Refining a helical minibinder against a VapC ribonuclease

The target was the ribonuclease VapC from Actinomycetospora, or possibly a single domain of it. VapC proteins are best known as the RNA-cutting toxins of bacterial toxin-antitoxin systems.

Target sequence: MIVLDTNVVSDLARHRRPVALDDWIATEVDDIAVSAVSIAEVEAGIAIMPVGARREGVDGDVRFVVDDVLEGNVIDFDRAAAEQYGAVVAARRAAGRPISVPDAQIAAICRARGATLATRNTRDFEHTGVTVFDPSS

Starting binder, 67 residues: MTAKELSERIEEVREQMKELREERERKEKDGTLSEEEGIRMKKEYNYLIRLLFRLLRELQKAEDEEQ

The site on the target combined helical residues, among them Leu12, Val19, Asp22, Asp23, Ile25, Ala26, Phe64, Asp67, Asp68 and Val69, with loop residues such as His15, Arg16, Arg17, Val29, Asp31 and Glu71. The binder met it with two helices, and each candidate was made from the running best and compared with it. Every structure and binding outcome here was computed, and none was measured.

1. The first candidate combined R14W, M17H and D64T and was strongly disfavored by the calculation. In the starting binder, Arg14 and Met17 of the first helix lay against the target's Phe64, with Met17 also reaching its Asp68. On the second helix, binder Asp64 formed a salt bridge with target Arg16. The candidate could not be placed reliably on the target, so its contacts were unknown. Bulkier or more rigid groups beside Phe64 may have fitted badly, and threonine lacks the charge for a salt bridge, but no single change could be blamed.

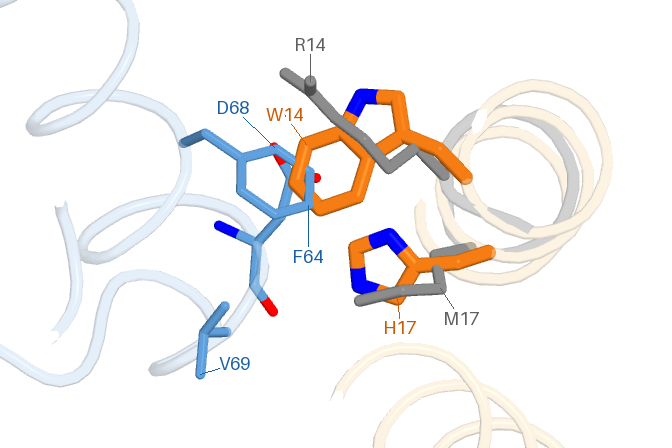
R14W and M17H near target Phe64, Asp68 and Val69, with the candidate laid onto the earlier pose, old side chains in gray, new ones in orange and target residues in blue. The close-ups each come from a single predicted structure, whose polar contacts are dashed; the text goes by what most predictions agree on, which may be fewer bonds.

2. Y45L, on the second helix, was predicted to destabilize the complex severely. The binder's Tyr45 had rested against target Asp68 and Glu71 and made a hydrogen bond to the Asp68 backbone. With leucine, no dependable binding arrangement emerged. A leucine side chain cannot form hydrogen bonds, which suggested that this acidic spot needed a polar partner.

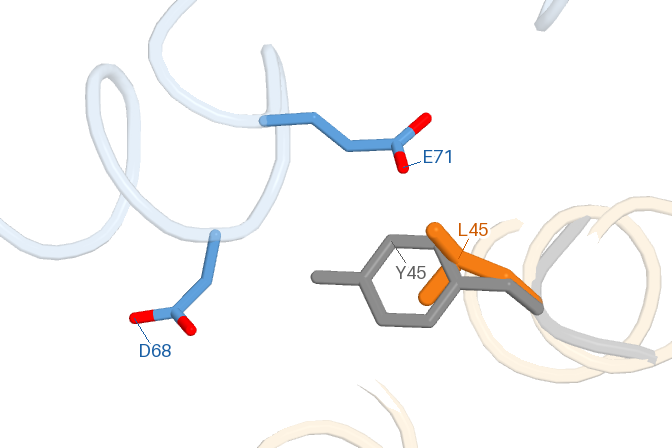
Y45L beside target Asp68 and Glu71, with the candidate superimposed on the earlier pose.

3. Together, K18R, R54S and D64Y were inferior by the score. Binder Lys18 and Arg54 had only grazed target Asp68 and Ala26, respectively, and their replacements held no lasting contact. At binder position 64, tyrosine merely brushed target Arg16, where aspartate had paired with its charge. Other contacts shifted too: the binder gained a hydrogen bond to the backbone of target His15 but lost some packing on Val29, Val69 and Arg17. The missing salt bridge was a plausible cause, though it was not tested alone.

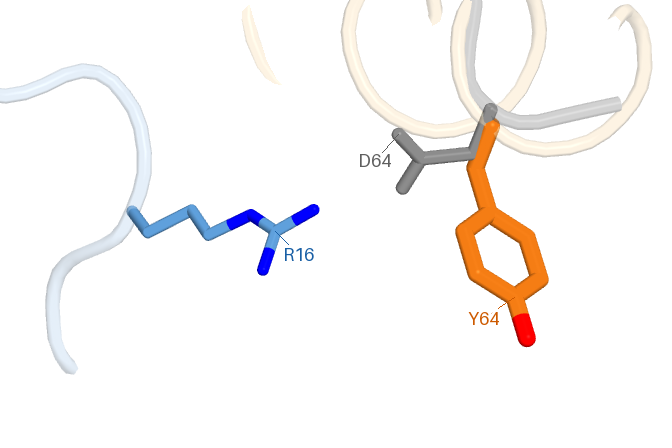
D64Y next to target Arg16, with the old binder laid onto the new pose.

4. With K61A, the binder was predicted to bind far more weakly. Its Lys61, late in the second helix, had made no persistent contact with the target, yet the alanine candidate yielded no trustworthy model of the complex. The contacts did not explain this result.

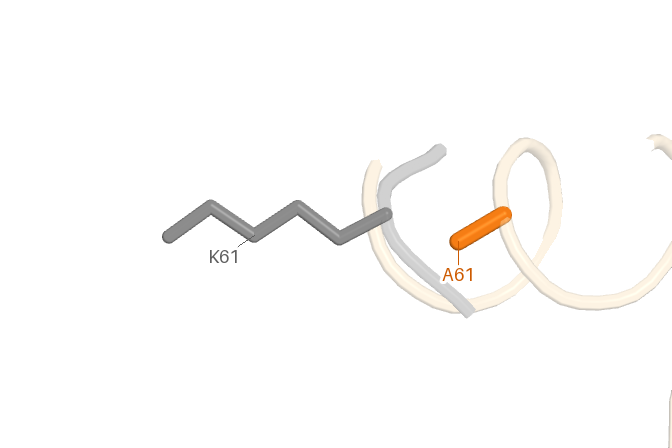
K61A on the binder, with no target residue close enough to be drawn.

5. The calculation favored R14K, and this candidate became the running best. Binder Lys14 lay against target Phe64, just as the arginine had. Both residues offer a positive charge on a hydrocarbon stem that can cover an aromatic ring. The slimmer lysine may have fitted more easily, but the contacts showed no difference to account for the gain.

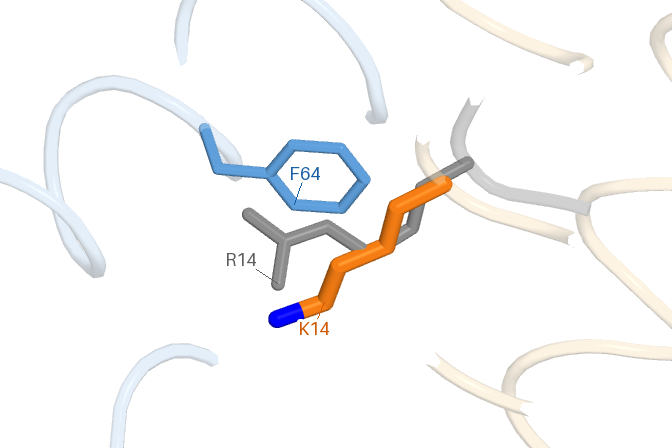
R14K against target Phe64.

6. N46R left the predicted binding about the same and was not kept. In the running best, binder Asn46 on the second helix touched target Val29 and hydrogen-bonded to target Asp30. Arginine still touched Val29 and made a salt bridge with Asp30, but the bridge from binder Lys42 to target Glu71 disappeared. The gain and the loss may have cancelled out.

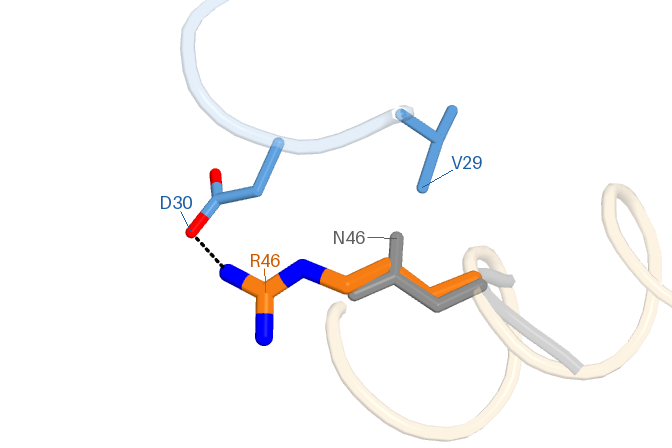
N46R with target Val29 and Asp30.

7. Y45N was predicted to bind more tightly and was carried forward. Like the tyrosine, binder Asn45 hydrogen-bonded to the backbone of target Asp68 and sat against Glu71, and it added a hydrogen bond to Glu71. Binder Met17 now reached target Val69 and binder Arg21 settled against Asp68, although binder Asn46 lost its hydrogen bond to target Asp30. Since leucine had fared so poorly here, hydrogen bonding seemed to matter more at this position than size or an aromatic ring.

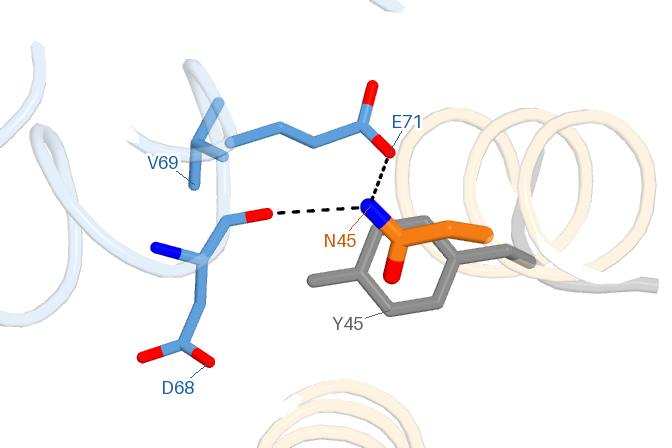
Y45N among target Asp68, Val69 and Glu71.

8. R21P was computed to be highly unfavorable. From the first helix, binder Arg21 had lain across target Asp67 and Asp68 and formed a salt bridge with the latter. Proline scarcely reached Asp68, and binder Asn45 also lost its hydrogen bond to that residue's backbone. Proline removes the charge and tends to disrupt a helix, and either effect could have contributed.

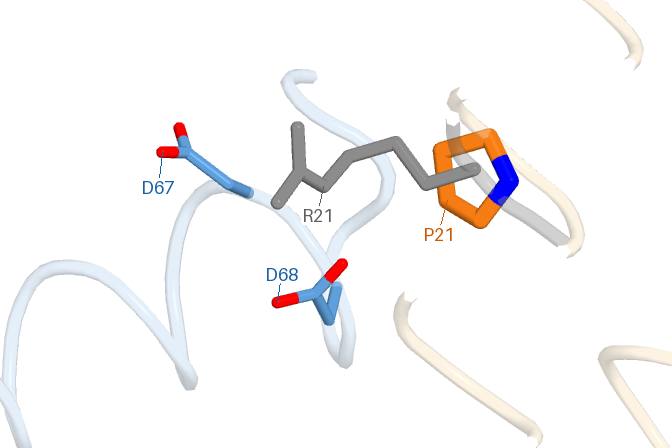
R21P facing target Asp67 and Asp68.

9. The calculation was essentially indifferent to K18T, so the running best stood. Binder Lys18 had by now come to rest on target Phe64, whereas the shorter threonine only skimmed Phe64 and Asp68. Giving up this contact at no evident cost suggested that the lysine contributed little.

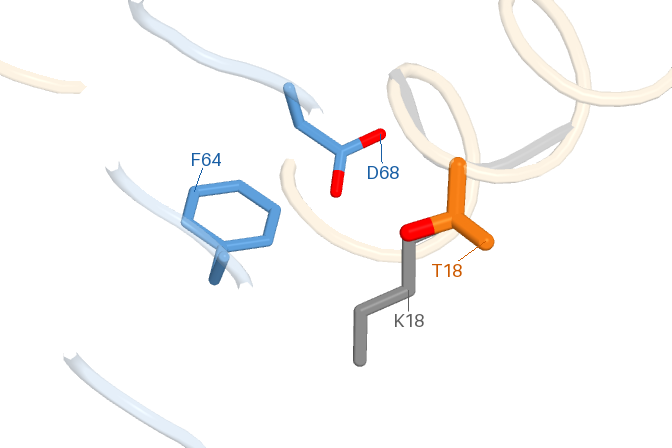
K18T near target Phe64 and Asp68.

10. N46L was about level by the score and was set aside. In this background, binder Asn46 made only glancing contact with target Asp30 and Glu71. Leucine instead leaned on target Val29, a natural nonpolar pairing, while binder Lys42 lost a salt bridge to Asp30. Position 46 appeared to tolerate quite different side chains, perhaps because it lay between nonpolar and acidic target residues.

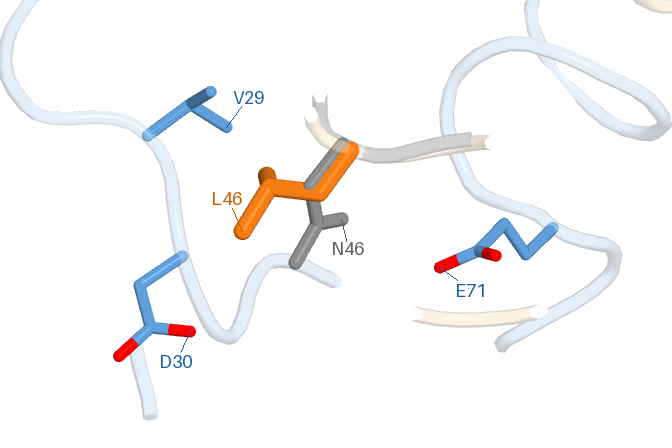
N46L with target Val29, Asp30 and Glu71.

11. The combination of K18I, N46R and L56Y was predicted to stabilize the complex, and all three changes entered the running best. Binder Ile18 took over the lysine's contact with target Phe64, and binder Tyr56 took over the leucine's contact with target Arg17. Binder Arg46 formed a salt bridge with target Glu71, which binder Ile49 now also touched, while binder Lys42 gave up its bridges to Asp30 and Glu71. Isoleucine suits a nonpolar ring, and tyrosine can stack on arginine, so either could have helped. N46R alone had been neutral in an earlier background, and the credit could not be assigned to any one change.

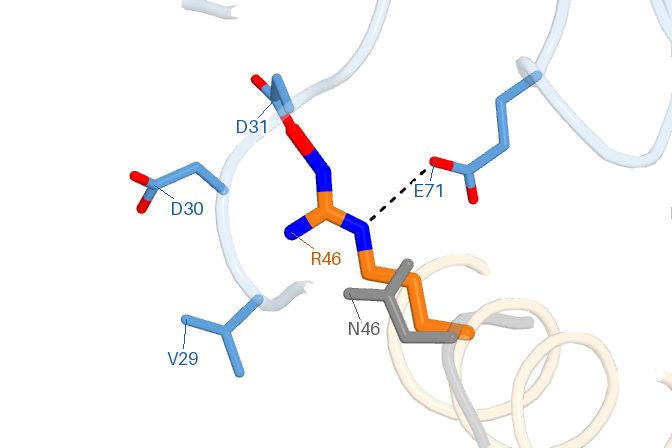
N46R near target Val29, Asp30, Asp31 and Glu71.

12. F53L was disfavored by the calculation and was dropped. Binder Phe53, on the second helix, had sat in a largely nonpolar patch made by target Leu12, Asp22, Ile25 and Val69. Leucine made only faint contact with Leu12, Leu21, Asp22 and Ile25 of the target and no longer reached Val69. Nearby, the salt bridge of binder Arg57 moved from target Asp23 to Asp22, and binder Gln60 lost its packing on target Arg16. The smaller side chain probably left the patch underfilled.

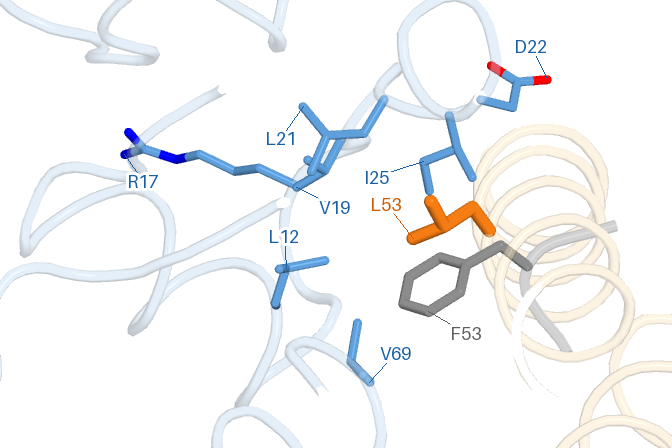
F53L among target residues including Leu12, Leu21, Asp22, Ile25 and Val69.

13. A candidate carrying R21G, I49V and F53M was predicted to bind more weakly. Glycine at binder position 21 lost the contacts with target Asp67 and Asp68, including the salt bridge. Binder Val49 kept target Val69 but not Glu71, and the bridge from binder Arg46 to Glu71 vanished as well. Binder Met53 touched target Asp22, Ile25 and Ala26 while missing Leu12 and Val69. The effects could not be separated, but the outcome agreed with the earlier losses at positions 21 and 53.

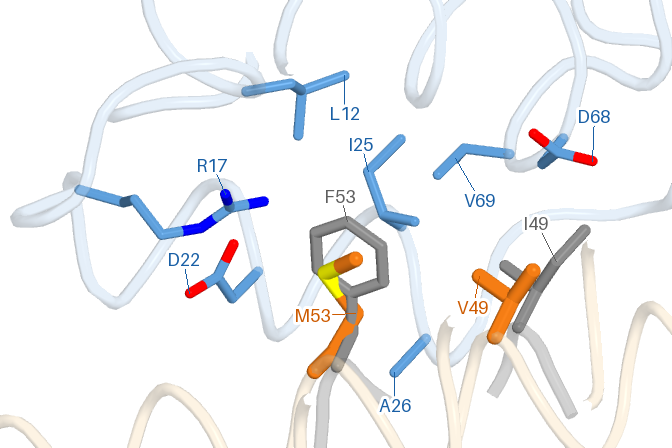
F53M and I49V with target residues including Leu12, Asp22, Ile25, Ala26 and Val69.

14. E65A was computed to be roughly neutral and was not adopted. Near the end of the binder's second helix, neither glutamate nor alanine held a lasting contact with the target. Binder Arg50 slipped off target Val29, apparently at little cost.

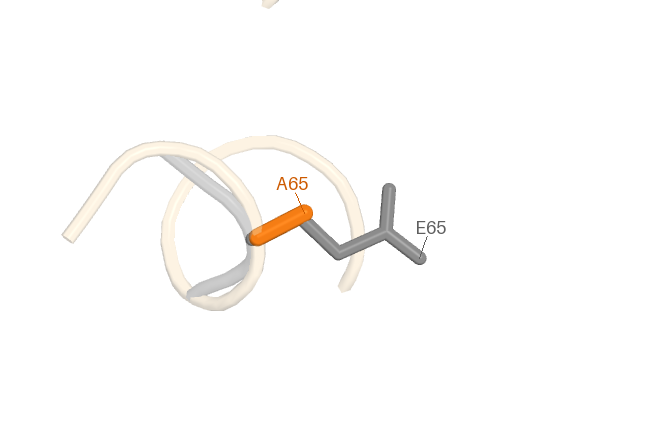
E65A on the binder, with no target residue near enough to be shown.

15. With R46K, predicted binding was largely unchanged, and the arginine stayed. Binder Lys46 preserved the salt bridge to target Glu71, lay against that residue and added a bridge to target Asp31, while binder Arg50 again lost Val29. Either positive side chain seemed to suit these acidic loop residues, and the extra bridge brought no clear benefit.

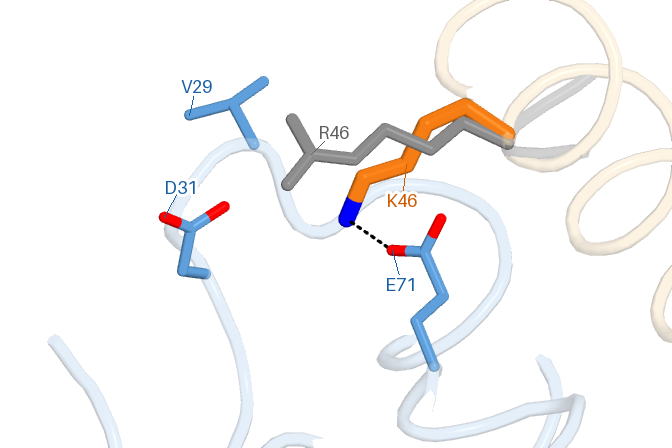
R46K with target Val29, Asp31 and Glu71.

16. K42R was neither favored nor disfavored by the calculation, leaving the running best in place. At binder position 42, on the second helix, lysine and arginine alike only grazed target Glu71, and binder Arg50 once more lost contact with Val29. Exchanging similar charges at a position so loosely engaged would be expected to do little.

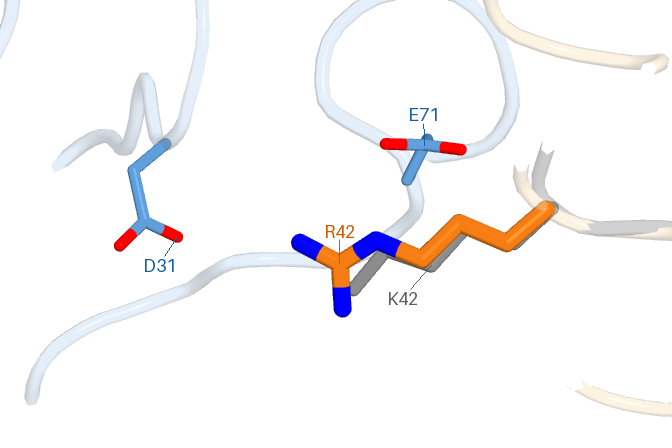
K42R near target Asp31 and Glu71.

The best design overall was candidate 11, which carried R14K, K18I, Y45N, N46R and L56Y. It was far superior to the starting binder by the score, and its interface was predicted with confidence.

Final binder: MTAKELSERIEEVKEQMIELREERERKEKDGTLSEEEGIRMKKENRYLIRLLFRLYRELQKAEDEEQ

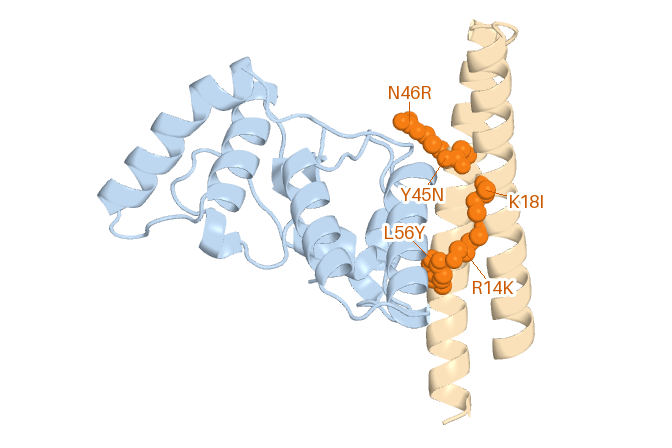
The whole final complex, with the target in pale blue, the binder in pale orange and the side chains that differ from the start as orange spheres.

For this target, the predictions favored a nonpolar core with polar partners around it. At binder position 53, phenylalanine was preferred to leucine for the patch around target Leu12, Ile25 and Val69, with binder Ile49 covering Val69 alongside it. Target Phe64 was covered by binder Lys14, Met17, Ile18 and Leu52, and lysine was preferred to arginine at position 14.

Around target Asp68 and Glu71, the predictions favored arginine at binder position 21 and a small hydrogen-bonding residue, asparagine, at 45. Position 46 was more forgiving, with arginine and lysine both able to pair with Glu71. At the other end of the site, the best model paired binder Arg57 with target Asp23, laid binder Tyr56 on target Arg17, and met target Arg16 with binder Glu63 and Asp64, although none of these was tested alone.

The predictions argued against leucine at binder position 45, proline at 21, a smaller side chain at 53 and, for reasons the contacts did not reveal, alanine at 61. Glycine at 21, loss of the acid at 64, and tryptophan at 14 with histidine at 17 also appeared in disfavored candidates, but only alongside other changes, so those warnings were less certain.